Client: The site on this target, a bacterial DUF3168 domain-containing protein, poses a mixed chemical problem. A helix and a neighbouring loop offer oily side chains, but acidic groups sit among them, so a binder has to cover grease without leaving charge badly matched. Here are the two chains.
Target sequence: MKNFDTVVLITENMQKALCAEGVNFSLCAFEDDSALPASLLPHGQIFYTGETFEYAHGQRPVYAEAGFVVKLLFNAKDAQALTRDGQMWAHRVRGALTIDALNSGGLAIVKRVSRVSITGVDVSNKATLSKMTCRLSVRYREA
Starting binder, 65 residues: SDMVRRTRAKIRNNKRKFRKPTRRVRANMDGGAADKEVRLLRKYFRGQYRYLMSLLRAAKEEAAQ

Folding the sequences together gives this model.
Amino acid sequence: MKNFDTVVLITENMQKALCAEGVNFSLCAFEDDSALPASLLPHGQIFYTGETFEYAHGQRPVYAEAGFVVKLLFNAKDAQALTRDGQMWAHRVRGALTIDALNSGGLAIVKRVSRVSITGVDVSNKATLSKMTCRLSVRYREA
Amino acid sequence: SDMVRRTRAKIRNNKRKFRKPTRRVRANMDGGAADKEVRLLRKYFRGQYRYLMSLLRAAKEEAAQ
Repeated sequence: MKNFDTVVLITENMQKALCAEGVNFSLCAFEDDSALPASLLPHGQIFYTGETFEYAHGQRPVYAEAGFVVKLLFNAKDAQALTRDGQMWAHRVRGALTIDALNSGGLAIVKRVSRVSITGVDVSNKATLSKMTCRLSVRYREA
Repeated sequence: SDMVRRTRAKIRNNKRKFRKPTRRVRANMDGGAADKEVRLLRKYFRGQYRYLMSLLRAAKEEAAQ
């Protein structure tokens, strides 16, 4: 399996795991959040941010560390719902992104999922649109 | 091939996913607001289509090597 296929398969398993939480996740969407149709909310996006490679004694890489950003956009009725729903989505996203989930379909190469952080819940006068952002790193064995 | 097959399936699914939200918008919103939202939906699904076609081309090139 080529490295391109491996990262795409991991990304697809990530999408599958997140969609099982009842929200559609796209692998590529609009360049900015304001262009996302309100009728699709709640809606998530998965961005690949790049990867680095670890080499052993040869010139062939042994492991890769891939970066991802998971963004979820949702409506909230008021400020209390914004906080509660943001916390709920953060919990569900963290719970969905496991080693076993990313290895689904018999893919047995993901070794670590780390560095889950939650940033940016935007409470504005356009007030019903909110964003939860989760950053993660996925370590996997080169095939 | 497996990547090509999976990507073709995603392209077909993307076409189907446009219809339901468009019908919902037309049923639930006034004409001007509905038109604006349908334009955003169309732009969104076109962007997804362009991405998926780009992925399909890359997968075909990898399979040909």

Consultant: Both the poses and the binding outcomes here come from computed models, not measurements, so each effect on binding is a prediction. The binder is two helices joined by a short turn, and it is rich in arginine and lysine. The target surface includes Phe4, Val8, Leu9 and Glu12 on a helix, then a loop running from about Asn24 to Pro37.

Client: The first trial puts aspartate in place of Glu37, early in the binder's second helix, and glutamate in place of Gln65 at the tail. The model doesn't settle on a position for the starting binder, so neither old residue has a contact I can name. Does this pair represent an improvement in binding?

Consultant: No, a predicted regression, so the starting design remains the best design so far. The new pose is equally unsettled, and contacts can't explain the drop. Aspartate keeps the charge of glutamate but is shorter, which may matter.

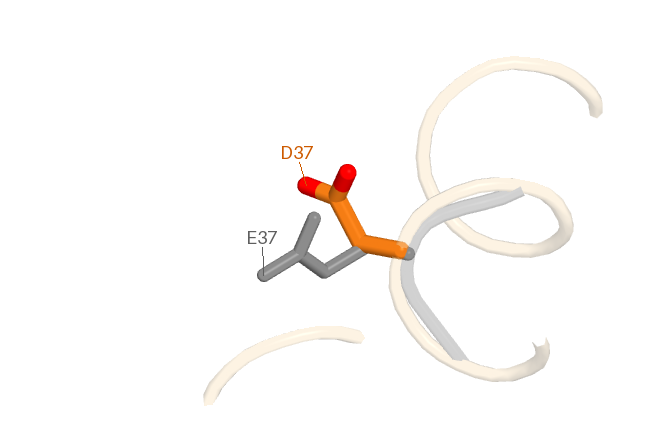
Close-up of aspartate in place of Glu37, with the old binder laid onto the new pose, the old side chain gray and the new one orange; no target residue (these would be blue) is close enough to be drawn. Each close-up shows one of several predicted models, with close polar atoms joined by dashes; some don't hold up in repeat predictions, and the text doesn't count them.

Client: Next, glutamate in place of Arg6 on the first helix, with valine in place of Leu41 on the second. Again, no reliable contacts beforehand. What is the expected outcome relative to the best design so far?

Consultant: Likely impaired, according to the predictions, and the pair is not kept. No dependable contacts appear afterwards either. Swapping a positive charge for a negative one near an acidic site is a plausible cause, but the trimmed leucine changes at the same time.

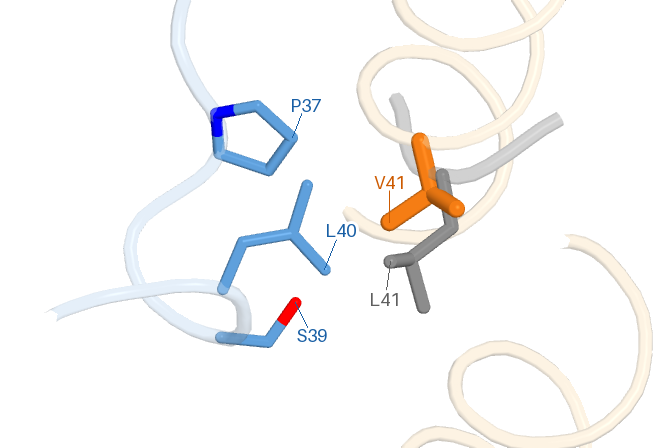
Close-up of valine in place of Leu41, with the target's Pro37, Ser39 and Leu40.

Client: What's the verdict on isoleucine in place of Leu41, as a single change? The leucine has no contact that can be read with confidence.

Consultant: Neutral: predicted binding is about the same, and the best design so far stays as it was. Isoleucine does come to rest against the target's Pro37. The two side chains are equally oily and equal in size, which probably explains the tie.

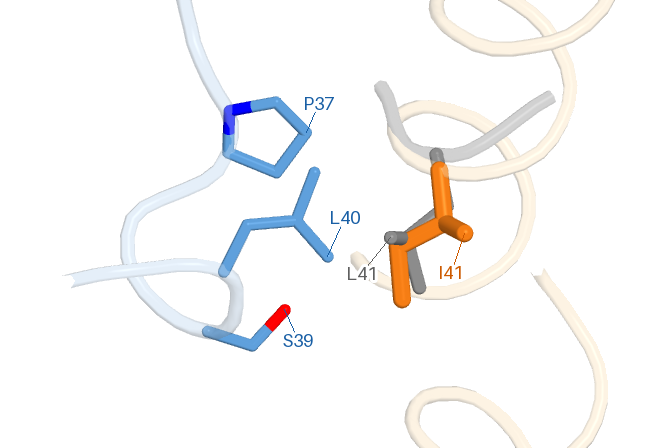
Close-up of isoleucine in place of Leu41, with the target's Pro37, Ser39 and Leu40.

Client: Now phenylalanine in place of Leu40 and arginine in place of Tyr44, both on the second helix, both without an assignable contact. What does that do to affinity for the target?

Consultant: It is predicted to reduce it, and the changes are dropped. The pose stays undefined. Arginine gives up an aromatic ring for a charged chain, which may hurt against an oily surface, but this trial can't separate it from the change at Leu40.

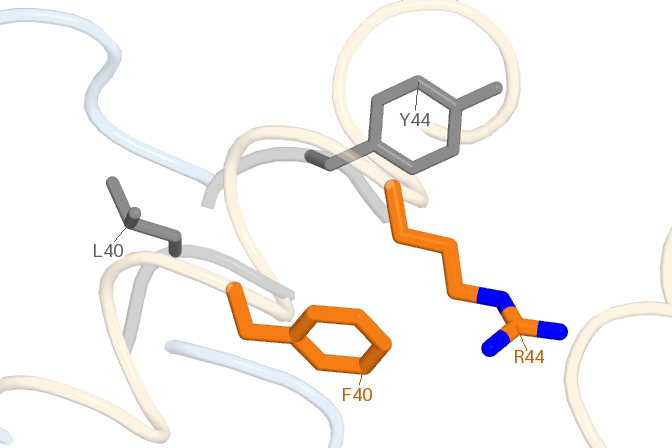
Close-up of arginine in place of Tyr44 and phenylalanine in place of Leu40, with the old binder laid onto the new pose; no target residue is close enough to be drawn.

Client: Back to Glu37, this time with leucine in its place, plus valine in place of Ala58 near the end of the second helix. Neither old residue has a trustworthy contact. Is this an improvement?

Consultant: No, a regression by prediction, and the best design so far is unchanged. The model still can't place the binder, so the contacts say nothing about why. Losing the charge at 37 is one candidate, the bulkier residue at 58 another.

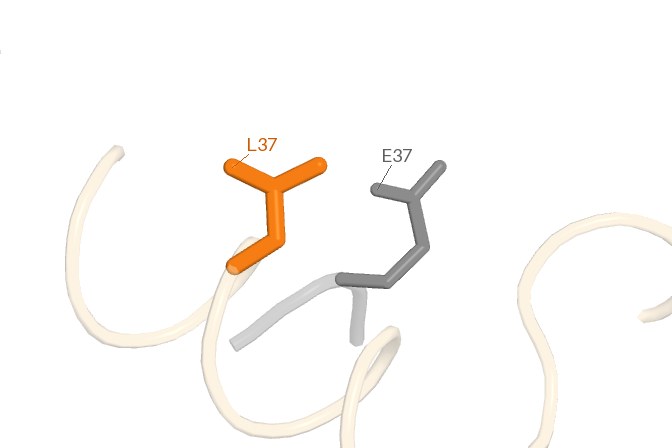
Close-up of leucine in place of Glu37, with the old binder laid onto the new pose; no target residue is close enough to be drawn.

Client: The next trial puts phenylalanine in place of Arg24, late in the first helix, and asparagine in place of Tyr51, midway along the second. Their contacts are still unresolved. What outcome is expected?

Consultant: Likely impaired relative to the best design so far, which carries on without them. No firm contacts emerge. One change removes a positive charge and the other an aromatic ring; either loss could contribute.

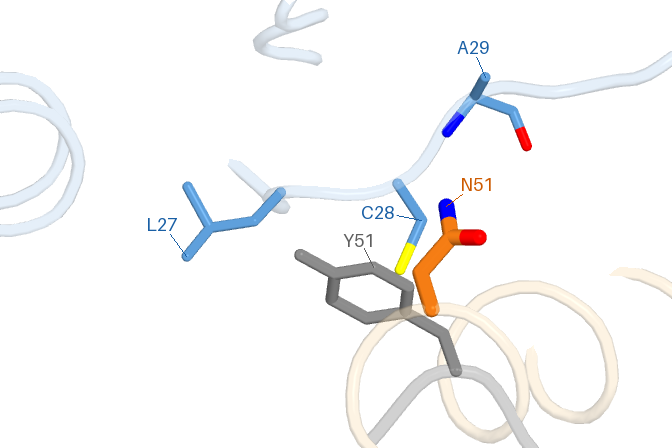
Close-up of asparagine in place of Tyr51, with the target's Leu27, Cys28 and Ala29.

Client: What's the verdict on aspartate in place of Ala33, at the start of the second helix, together with glutamate in place of Gln48 further along? As before, the old contacts can't be read.

Consultant: Unfavourable, with weaker predicted binding, so neither is carried forward. The new pose is no clearer, and nothing in it explains the result. The pair doesn't show which acid is at fault, or whether both are.

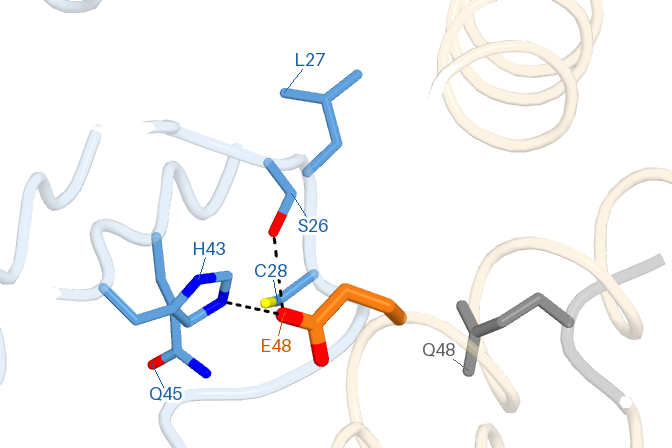
Close-up of glutamate in place of Gln48, with the old binder laid onto the new pose and the target's Ser26, Leu27, Cys28, His43 and Gln45.

Client: Now valine in place of Glu37, and nothing else. The glutamate still has no contact the model commits to. What does this do to affinity?

Consultant: It is predicted to reduce it, and glutamate stays. Contacts remain unresolved, but here the loss belongs to position 37 alone. Valine is shorter and uncharged, so a longer, charged side chain may be what suits this spot.

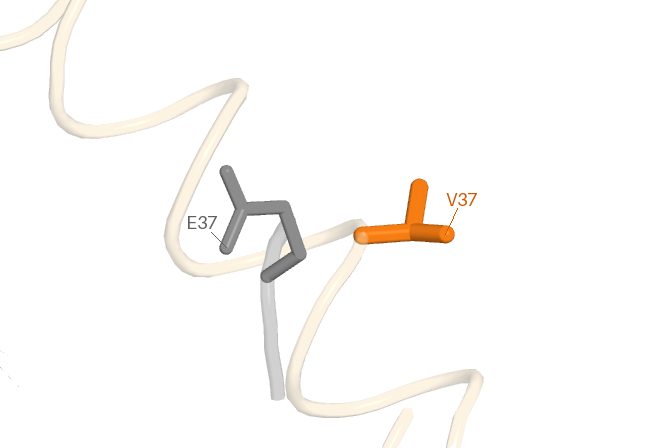
Close-up of valine in place of Glu37, with the old binder laid onto the new pose; no target residue is close enough to be drawn.

Client: Another single change: leucine in place of Lys17, on the first helix. The lysine has no dependable contact. Does it improve binding?

Consultant: Yes, a predicted improvement, and leucine at 17 becomes part of the best design so far. The new side chain only grazes the target's Asn24. That is too slight a contact to explain the gain, so the cause stays open.

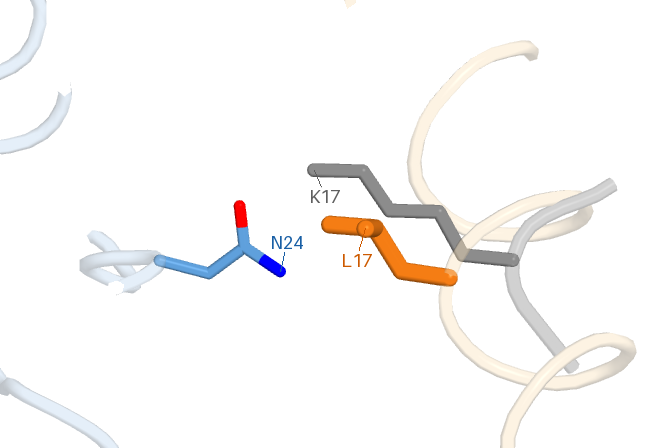
Close-up of leucine in place of Lys17, with the target's Asn24.

Client: Building on that design, whose contacts can now be read, isoleucine goes in place of Thr7 on the first helix and glutamate again in place of Gln48. Thr7 has no lasting contact; Gln48 hydrogen-bonds to the backbone of the target's Leu27. What is the expected outcome?

Consultant: Likely improved, on the model's ranking, and both changes are kept. Ile7 lightly meets Phe4. Glu48 keeps the bond to the Leu27 backbone and also lies against Ser26. Elsewhere, the binder's Tyr44 reaches Ser26 and its Ala59 reaches Phe4. The added contacts fit the gain, but its source can't be split between the two changes.

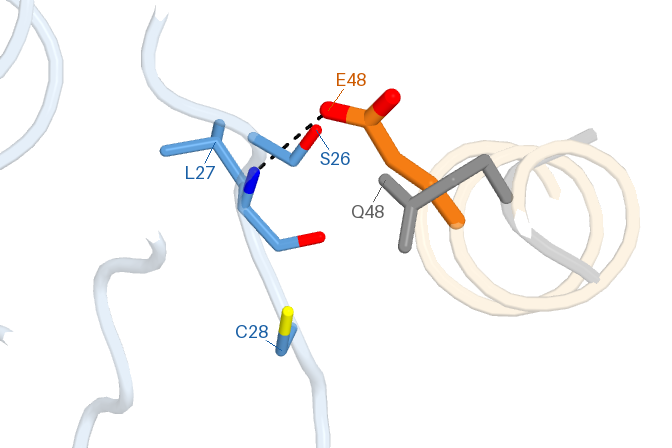
Close-up of glutamate in place of Gln48, with the target's Ser26, Leu27 and Cys28.

Client: What's the verdict on valine in place of Leu40 with tryptophan in place of Tyr51? Leu40 sits against the target's Pro37, and Tyr51 against Leu27, Cys28 and Ala29.

Consultant: Unfavourable, with much weaker predicted binding, so both old residues stay. The model no longer commits to a pose, and neither new side chain has a contact to report. Valine is smaller than leucine and tryptophan bulkier than tyrosine, so a poorer fit is likely, though which change does more harm is unknown.

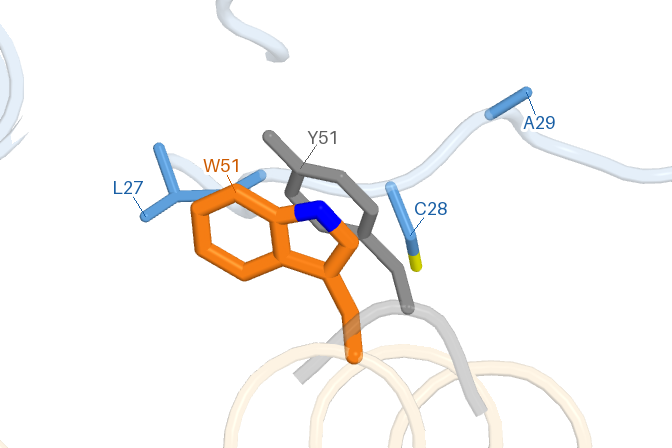
Close-up of tryptophan in place of Tyr51, with the target's Leu27, Cys28 and Ala29.

Client: Now glutamine in place of Lys10 on the first helix and glutamate in place of Gly47 on the second. Lys10 forms a salt bridge with the target's Glu12, while Gly47 touches nothing steadily. What happens to affinity?

Consultant: It is predicted to rise by a large margin, and both changes join the best design so far. Gln10 hydrogen-bonds to Glu12 and rests against Leu27. Glu47 lies against Phe30 and hydrogen-bonds to the backbone of Glu31, despite a like charge nearby. Tyr44 trades its contacts with Ser26 and Leu40 for Phe30 and the Asp32 backbone, and Phe18 meets Leu40. Glycine has no side chain to offer, so glutamate plausibly helps, but the two changes aren't tested apart.

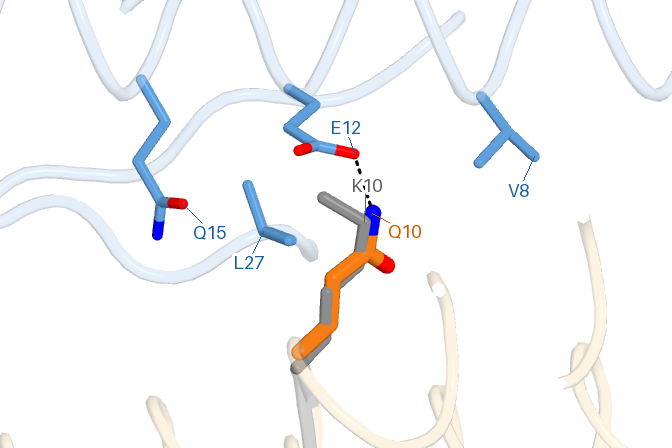
Close-up of glutamine in place of Lys10, with the target's Val8, Glu12, Gln15 and Leu27.

Client: With that design as the base, valine goes in place of Leu17, which lies against the target's Asn24. Is it an improvement?

Consultant: No; predicted binding is neither better nor worse, and leucine is retained. Valine still meets Asn24. Gln10 shifts its hydrogen bond from Glu12 to Gln15, Pro21 gains Ser39, and Leu52 loses Leu27. Both side chains are oily and keep the same main contact, which probably accounts for the tie.

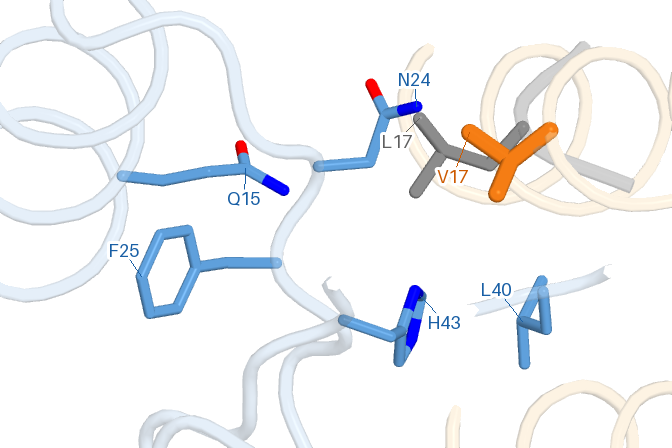
Close-up of valine in place of Leu17, with the target's Gln15, Asn24, Phe25, Leu40 and His43.

Client: Next, serine in place of Met3, near the start of the first helix, and glutamine in place of Glu37. Met3 covers the target's Phe4, Asp5, Val8 and Leu9. Glu37 touches Pro37 and Ser39, with hydrogen bonds to Ser39 and to the backbone of Ala38 and Ser39. What outcome is expected?

Consultant: Likely impaired, and by a wide margin in the predictions, so neither change is kept. Ser3 retains only Val8, plus a hydrogen bond to Asp5, and Gln37 just brushes Pro37. Arg6 now sits near the target's Lys16, a like charge. Serine is small and polar where methionine was long and oily, and glutamine lacks glutamate's charge; either could be costly.

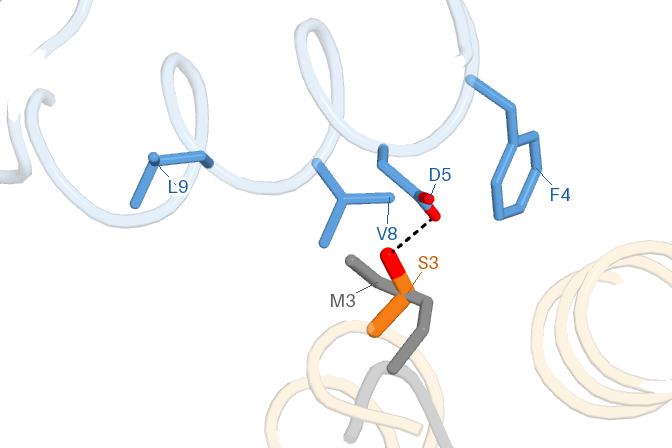
Close-up of serine in place of Met3, with the target's Phe4, Asp5, Val8 and Leu9.

Client: What's the verdict on asparagine in place of Glu47 and glutamine in place of Glu48? Glu47 holds Phe30 and the Glu31 backbone. Glu48 hydrogen-bonds to Ser26 and the Leu27 backbone, and touches Ser26 and Cys28.

Consultant: Unfavourable: binding is predicted to be far weaker, and both glutamates stay. Asn47 has no steady contact. Gln48 keeps the Leu27 backbone and Cys28 but loses Ser26. Asparagine is shorter than glutamate, which may explain the loss at 47, but the trial doesn't divide the blame.

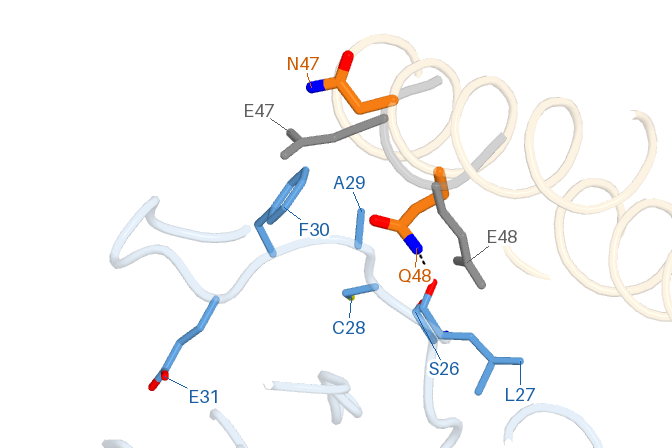
Close-up of glutamine in place of Glu48 and asparagine in place of Glu47, with the target's Ser26, Leu27, Cys28, Ala29, Phe30 and Glu31.

Client: Now glutamine in place of Leu55, on the second helix, where the leucine rests against the target's Phe4. What does it do to affinity?

Consultant: By prediction, it leaves it about the same, so the best design so far keeps its leucine. Glutamine also lies against Phe4. Although it is more polar, it is of similar size, which may be enough here.

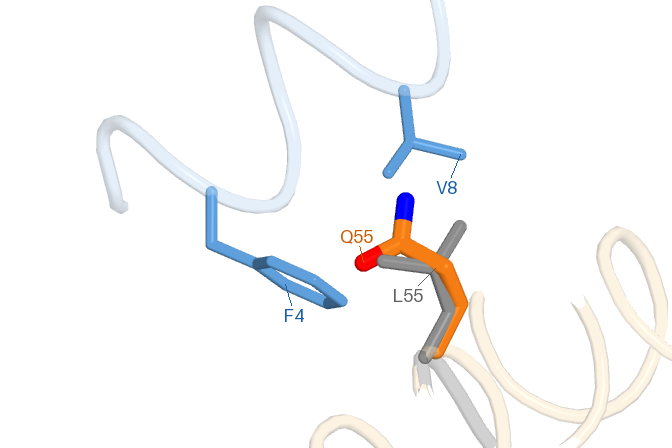
Close-up of glutamine in place of Leu55, with the target's Phe4 and Val8.

Client: And leucine in place of Lys43 with phenylalanine in place of Tyr44? Lys43 only skims Asp32. Tyr44 touches Phe30, Ala35, Leu36 and Pro37, and hydrogen-bonds to the backbone of Asp32 and Leu36. Is that an improvement?

Consultant: No, a large predicted regression, and the old pair stays. Phe44 still covers Phe30, Leu36 and Pro37 and adds Leu40 and His43, but both hydrogen bonds are gone. Leu43 makes only a faint contact with Phe30. Phenylalanine lacks tyrosine's hydroxyl, a likely part of the cost, though Lys43 changed too.

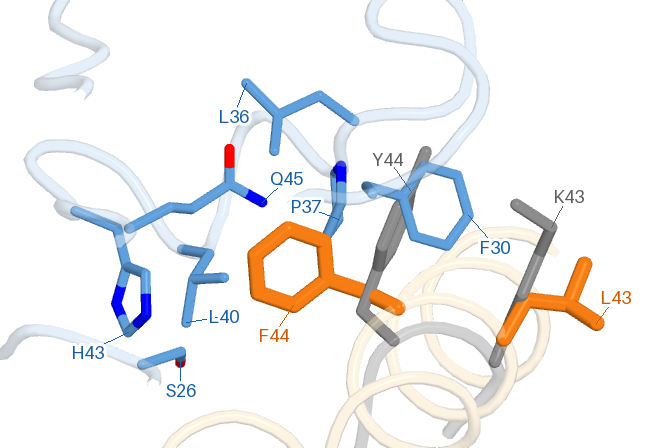
Close-up of phenylalanine in place of Tyr44 and leucine in place of Lys43, with the target's Ser26, Phe30, Leu36, Pro37, Leu40, His43 and Gln45.

Client: Which design comes out on top overall?

Consultant: The one with isoleucine at 7, glutamine at 10, leucine at 17 and glutamate at 47 and 48. It is predicted to bind far better than the start, in a pose the model holds with confidence.
Final binder: SDMVRRIRAQIRNNKRLFRKPTRRVRANMDGGAADKEVRLLRKYFREEYRYLMSLLRAAKEEAAQ

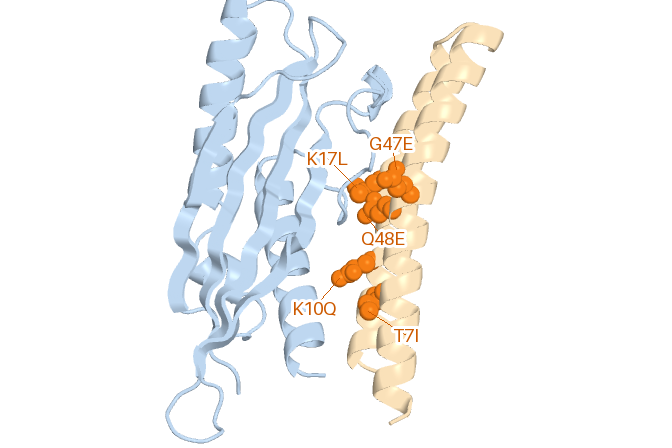
The whole final complex, target pale blue and binder pale orange, with the side chains that differ from the start as orange spheres.

Client: So what does this target want from a binder?

Consultant: The predictions favor a second helix that meets the loop with both oily and hydrogen-bonding side chains. Position 44 looks best as tyrosine, whose ring covers Phe30, Leu36 and Pro37 while its hydroxyl offers polarity; arginine and phenylalanine both did worse, though each came with another change. Position 37 favors glutamate, which bonds around Ala38 and Ser39. Valine alone was worse there, and aspartate, leucine and glutamine all fell in pairs.

Glutamates at 47 and 48 suit the loop around Ser26 to Glu31, and replacing both was costly. Glutamate at 48 did worse in one pairing and better in another, so its own worth is uncertain. Tyr51 and Leu40 favor keeping their size and shape, again on paired evidence.

On the first helix, an oily Met3 suits Phe4, Val8 and Leu9, while Arg6 pairs with Glu12 and Gln10 bonds to it. Some positions are forgiving: 41 accepts leucine or isoleucine, 17 leucine or valine, and 55 leucine or glutamine.

The predictions advise against trimming Met3 to a small polar residue, removing the glutamate at 37, or stripping the hydroxyl from Tyr44. Nor is negative charge to be shunned simply because the target has acids: Glu47 sits close to Glu31 in the best design, where it also reaches that residue's backbone.